# Side-chain swaps in a minibinder against a COQ10 START domain protein

The target was a bacterial coenzyme Q-binding protein COQ10 START domain-containing protein.

Target sequence: MPNKRSKPRTMDAAEGSIVVRAPVADVYEHWLAFEDYPKFLAAIKRVRKLDPTHFVATLGFNGKQYETTLEVMLRVPERRLAWRTLADHRAPDHFAAGVVSFTPLSDQSTRVTLKLTSSFGGAVSRRVGIYLQNFKKLIENEAAKEDWR

Starting binder: MTKEQREAVIDLFAMVVAIKPEYVKGITEEELESLLSEEDYEELSEKIKNGDITLEEFAKFIREKKQ

Structure prediction before any mutation:
Amino acid sequence: MPNKRSKPRTMDAAEGSIVVRAPVADVYEHWLAFEDYPKFLAAIKRVRKLDPTHFVATLGFNGKQYETTLEVMLRVPERRLAWRTLADHRAPDHFAAGVVSFTPLSDQSTRVTLKLTSSFGGAVSRRVGIYLQNFKKLIENEAAKEDWR
Amino acid sequence: MTKEQREAVIDLFAMVVAIKPEYVKGITEEELESLLSEEDYEELSEKIKNGDITLEEFAKFIREKKQ
């Protein structure tokens, strides 16, 4: 039963942090590469750049796919990115937003903090830890090998 | 104030920008830093830590500092 308040104070938002063994500049650049997000954010199936601040993304939830436009709302070099979905006639009730921030812990390690909120019932928000772990695996595999691809 | 207190406040500001940018229209992260005193950071970070502030309440605080 809900308490005496009619609604929670915050929408279904989740936050997680992880330390990755990579310099902050490299970590930030990976997060700027929005078209690569499907490599570690499983809810995002495809991303195509429209312009520096707008990207068309296909999101997948509960066996359904939704196309939406992501707008970059904040870009602070090597410190922070924030984005949101724009309203779309195909999915007018669907909303998601994210903030990722970067804290250098040493020349070769960075703390990544990810906050997500969405109208998808919190399922996306609750996967923040999985997304961060996948990102850690991706970037540390690249960094640990002098792998020229 | 500590670096962690400052970052908590700035992260919440960034979430307002992402979700309800109209609530803080015209305020940059740099401007935010000049608007808030050390006492403001301490107060806000404590409320954030305790879950005692909503995005709307936080944004109102920032707008009132600008005006």

Every structure and outcome described here comes from computational prediction, and none was measured.

Step 1. The binder swap E7→W ranked worse than the start. In helix 1, E7 had formed salt bridges with target R79 and R80, whereas the tryptophan variant could not be placed reliably on the target. A bulky, neutral ring was probably a poor substitute for a carboxylate beside these positive charges.

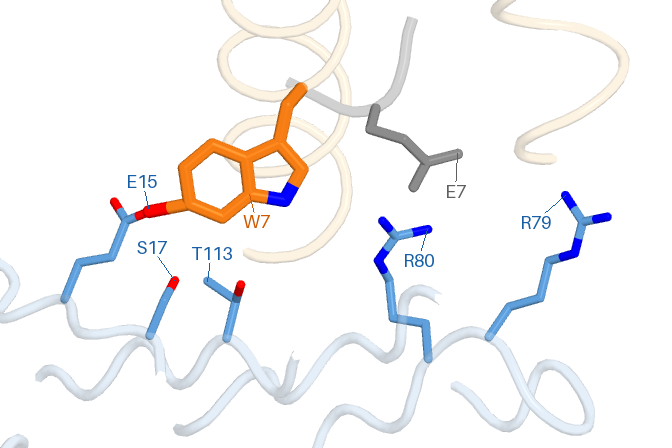
E7→W near target R79 and R80, with the old side chain in gray, the new one in orange and target residues in blue. Only one of the repeated predictions is pictured each time, with dashes for its possible hydrogen bonds; the text counts only contacts that most of the models share.

Step 2. E7→W + P21→D ranked far worse than the start, and its binding mode was uncertain. Besides removing the glutamate, it replaced a loop proline that had rested against target M73. The larger drop than with E7→W alone suggested that aspartate suited this nonpolar contact poorly, or that the loop needed proline's rigidity.

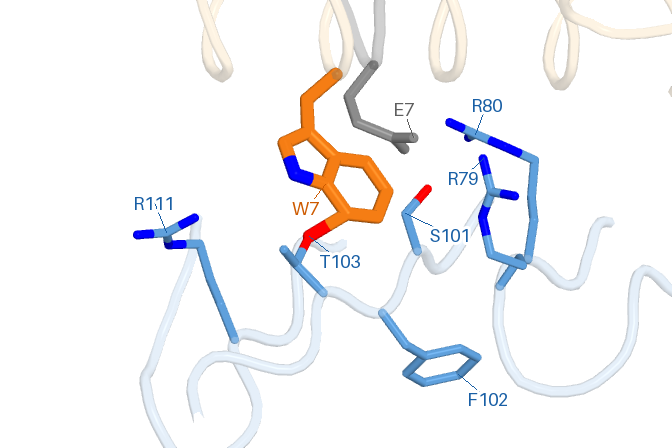
E7→W, one swap of the pair, with target R79, R80, S101 and T103.

Step 3. With M15→D, the design ranked worse. M15, in helix 1, had lain against target V99 and K115. The aspartate formed a salt bridge with K115, and binder V17 gained contact with target L74. However, binder I10 and A14 lost their packing against target R80, and A14 also left V99. The new charge pair apparently did not repay the lost packing.

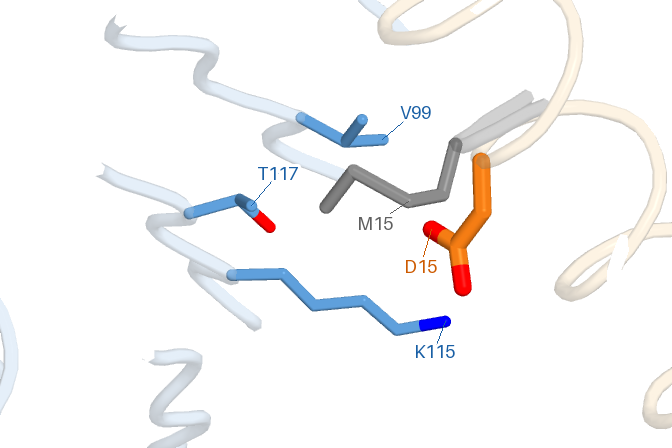
M15→D beside target V99, K115 and T117.

Step 4. Shortening two helix 1 side chains, E7→D + V17→A, gave a far worse ranking. No dependable arrangement of the complex emerged. Aspartate kept the charge but may have lacked the reach to target R79 and R80, while alanine offered less surface to target M73. The two effects could not be separated.

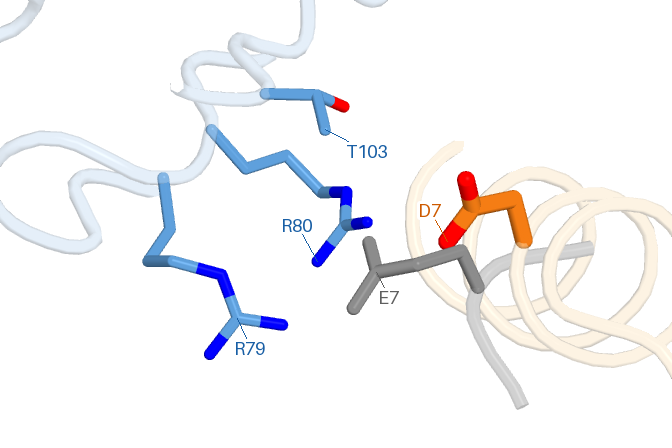
E7→D with target R79, R80 and T103.

Step 5. A18→I ranked far worse than the start. This helix 1 alanine had lightly brushed target M73, A82, W83, R84, A97 and G98, and the isoleucine variant had no well-defined placement. With the target's strands so close around a methyl group, there was probably no room for a larger, branched side chain.

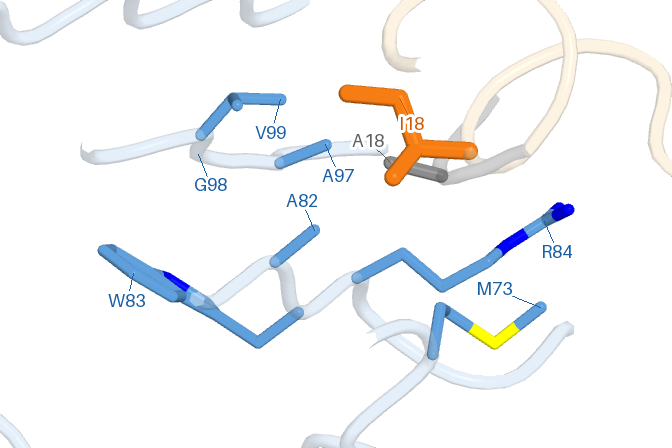
A18→I among target M73, A82, W83, R84, A97 and G98.

Step 6. D52→P left the ranking essentially unchanged, and the start remained the running best. The loop aspartate had only grazed target R9, and proline made no lasting contact with the target, so little seemed to depend on this side chain.

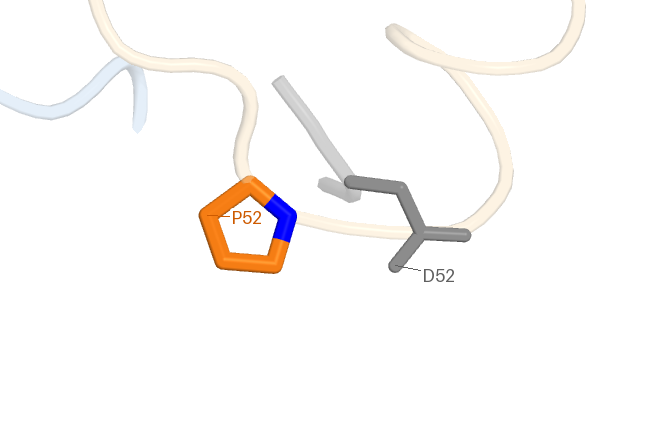
D52→P, with the old binder laid onto the new pose and no target residue close enough to draw.

Step 7. T54→K ranked better and became the running best. Neither threonine nor lysine at this loop position touched the target consistently, so the contacts did not explain the gain.

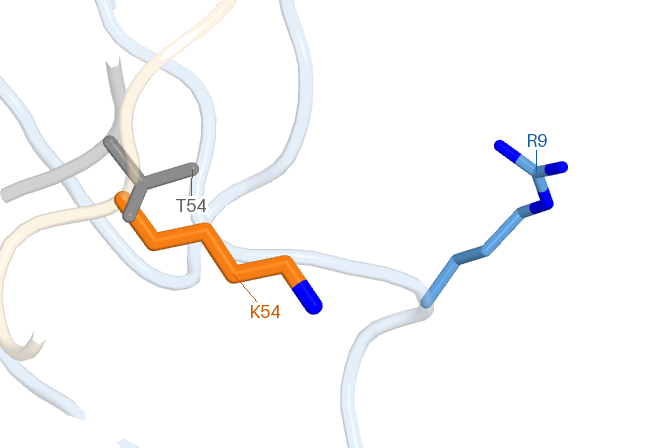
T54→K with target R9.

Step 8. A18→I, now made in the binder carrying K54, again ranked far worse. The alanine had still lain just within reach of target M73, A82, W83, R84 and A97, and isoleucine again left the binder's position unresolved. The repeat supported the inference that space here was tight.

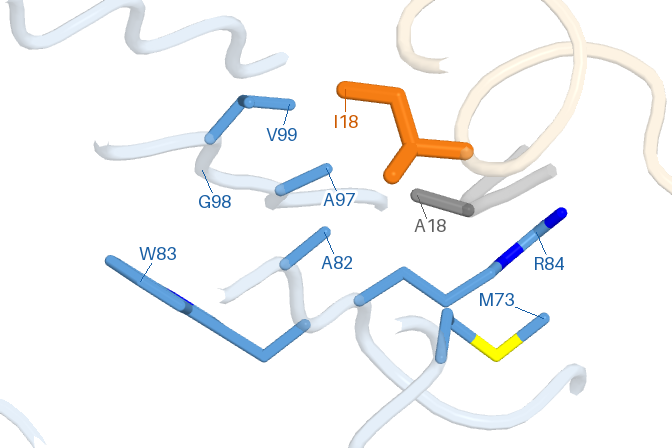
A18→I in the K54 binder, facing target M73, A82, W83, R84 and A97.

Step 9. The pair V17→W + E29→Y ranked far worse than the running best. Binder V17 had packed against target M73, and E29, in helix 2, had formed a salt bridge with target R80. The variant yielded no trustworthy complex. Either aromatic ring might have crowded the interface, but neither was tested alone.

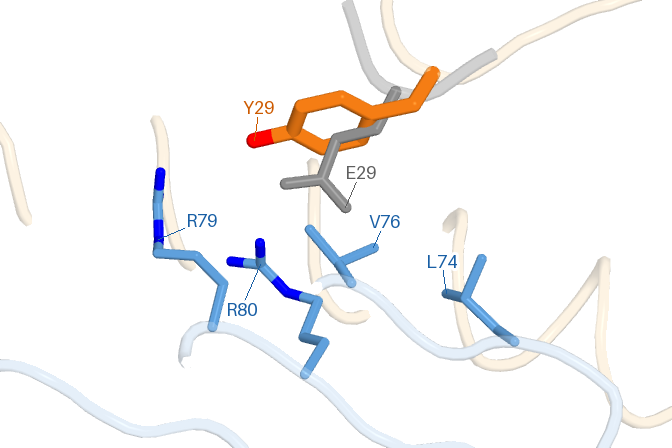
E29→Y near target L74, V76, R79 and R80.

Step 10. A far worse ranking also followed E29→R. The swap reversed the charge of a residue that had paired with target R80, and the binder could no longer be positioned with confidence. Repulsion from R80 and its neighbor R79 was a likely cause, although arginine's length may also have mattered.

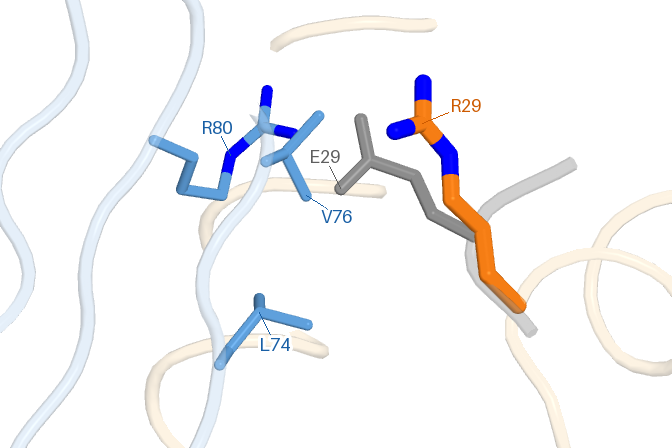
E29→R beside target L74, V76 and R80.

Step 11. D11→S + P21→S ranked worse. In helix 1, D11 had made a salt bridge with target R80, a hydrogen bond to S101 and a packing contact with K115, whereas serine only skimmed target V99 and K115. In the loop, proline's packing against target M73 gave way to glancing contacts with M73 and R84. Both sites loosened, and either could have caused the decline.

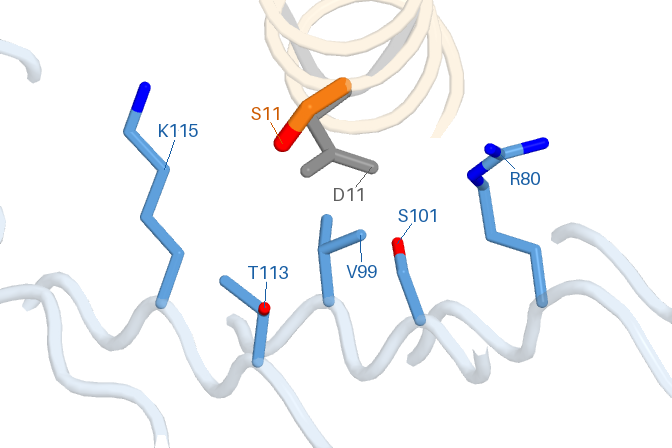
D11→S with target R80, V99, S101 and K115.

Step 12. E29→L ranked better and was carried forward alongside K54. The salt bridge to target R80 disappeared, leaving only a light touch on target V76. That bridge was evidently dispensable, perhaps because binder E7 and D11 already paired with R80. A neutral side chain may have suited the nonpolar surface near V76, though so faint a contact hardly explained the gain.

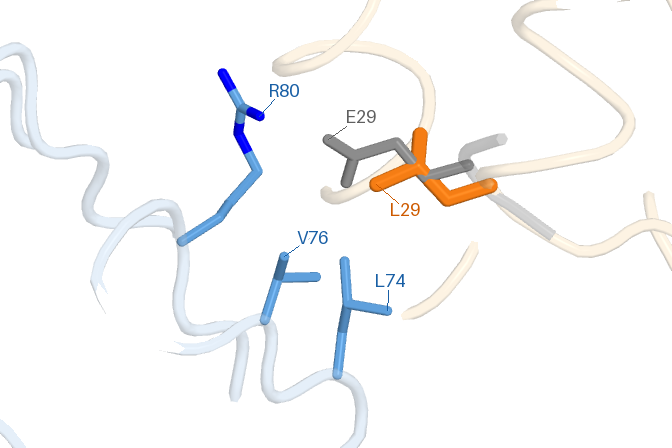
E29→L next to target L74, V76 and R80.

Step 13. Enlarging two helix 1 alanines, A8→W + A14→V, made the design rank far worse. A8 had been only marginally in contact with target K115, while A14 had fitted against target R80 and V99. No reliable binding geometry remained. Valine may have been too wide for the space at position 14, but the tryptophan could also have been responsible.

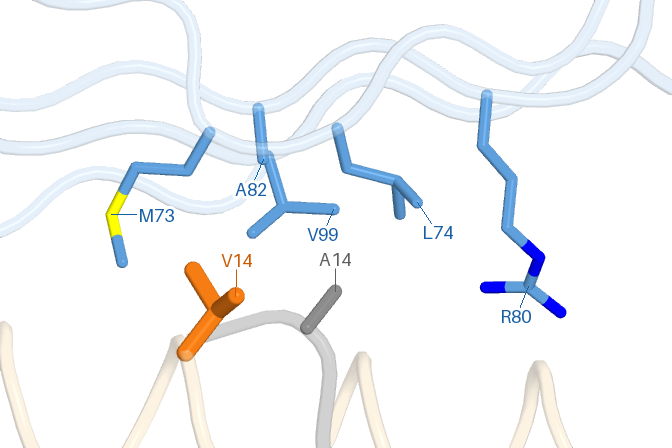
A14→V among target M73, L74, R80, A82 and V99.

Step 14. D11→Y ranked far worse than the running best. The aspartate had formed salt bridges with target R80 and K115 and a hydrogen bond to S101. Tyrosine instead lay against target L74 and R80, with the binder in a different pose. This suggested that the small, acidic side chain had helped to set helix 1 in place.

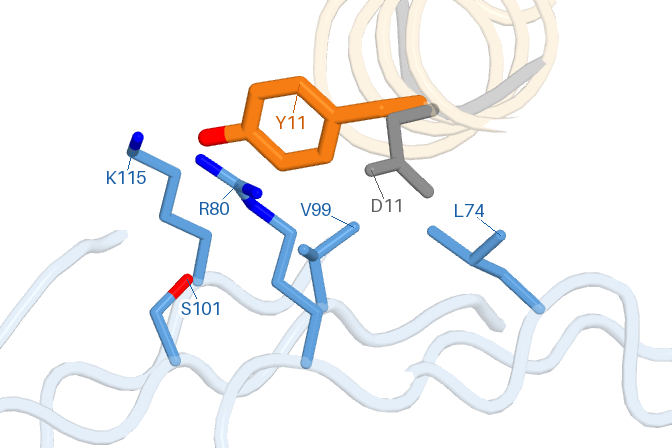
D11→Y with target L74, R80, S101 and K115, the old binder laid onto the new pose.

Step 15. Combining E7→D + A18→L produced a far worse ranking and an ill-defined complex. Binder E7 had bridged target R79 and R80, and A18 had sat against target M73. The result fitted the crowding inferred from isoleucine at position 18, although the shorter acid at position 7 may have contributed.

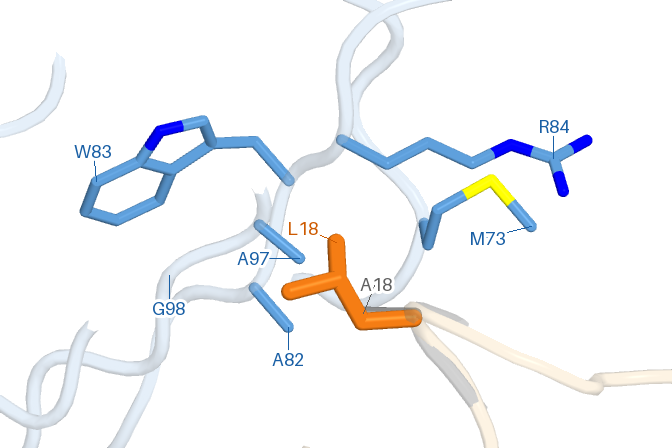
A18→L near target M73, A82, W83, R84 and A97, the variant laid onto the earlier design's pose.

Step 16. L12→Y + L29→H ranked better, and both swaps entered the running best. Where leucine had only brushed target V76, histidine packed against L74 and V76 and hydrogen-bonded to R80. In helix 1, position 12 exchanged packing against target M11 for a slight contact with K115. Binder D11 also lost its salt bridge to target K115, and binder I19 its contact with target T117. Histidine's flat, polar ring plausibly suited the mixed surface, but neither swap was isolated.

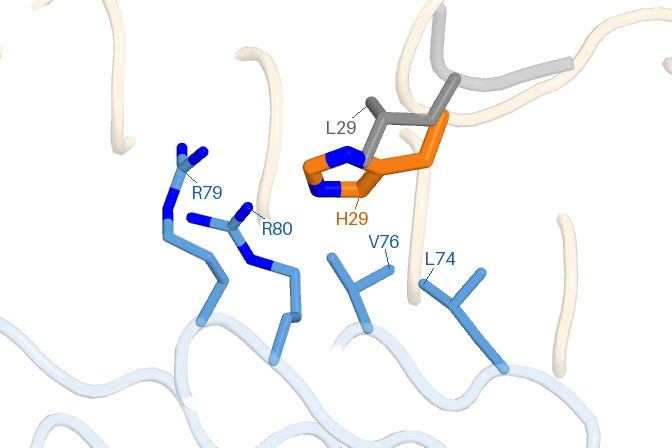
L29→H with target L74, V76, R79 and R80.

Step 17. The variant with D11→H + L55→W ranked far worse. Histidine kept the hydrogen bond to target S101 and packed against V99 and T113, but the salt bridge to R80 was gone, as was one between binder E33 and target R79. Position 55, in helix 4, made no persistent target contact before or after. Losing the acid fitted the other results at position 11, although tryptophan might have disturbed the binder's fold.

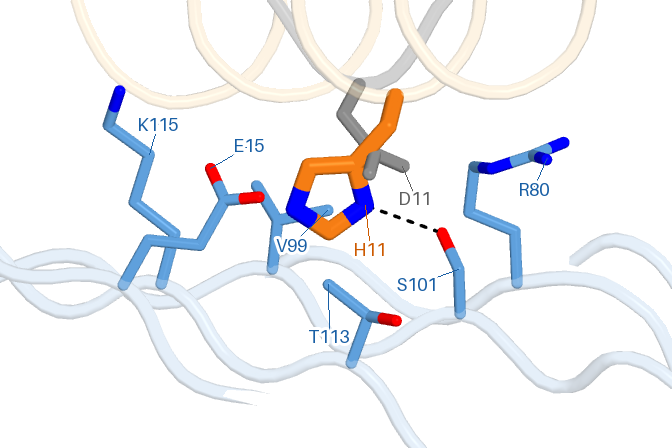
D11→H among target R80, V99, S101, T113 and K115.

Step 18. L32→F + K54→T ranked better and became the running best. Position 32, in helix 2, had no stable contact with the target as either residue. The restored T54 packed against target P8, a contact made neither by lysine nor by the same threonine in the start. Phenylalanine may have adjusted the binder's internal packing, but the gain could not be assigned to either swap.

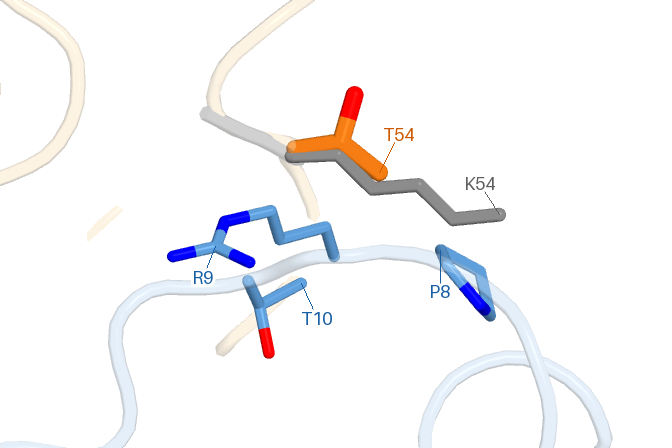
K54→T beside target P8, R9 and T10.

The design from step 18 was the best overall. It ranked far better than the start, had a confidently predicted interface, and differed from the start by L12→Y + E29→H + L32→F.

Final binder: MTKEQREAVIDYFAMVVAIKPEYVKGITHEEFESLLSEEDYEELSEKIKNGDITLEEFAKFIREKKQ

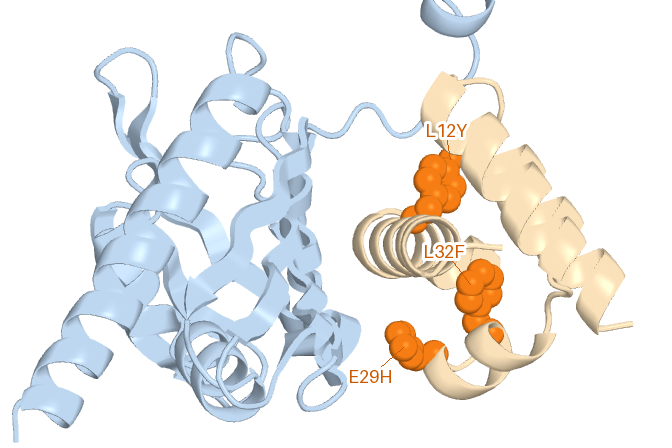
The whole final complex, with the target in pale blue, the binder in pale orange and the side chains that differ from the start as orange spheres.

The predictions favored a binder that laid helix 1 against the target's strands and met their basic residues with acids. Binder E7 paired with target R79 and R80, D11 engaged target R80, S101 and K115, and E33 added a salt bridge from helix 2 to target R79. The nonpolar contacts favored small alanines at binder positions 14 and 18, methionine at 15 against target A97, V99, K115 and T117, and valine at 17 and proline at 21 against target M73. At position 29, leucine was preferred to glutamate, and the best design carried a histidine that reached target L74, V76 and R80. Binder I19 and T54 added contacts with target loop residues M11 and P8, respectively.

The predictions disfavored replacing the acids at binder positions 7 and 11, enlarging A18, and placing aspartate at 15 or 21 or arginine at 29. Changes at 8, 14 and 17 also appeared in poorly ranked designs, but only in pairs, so the case against each was weaker.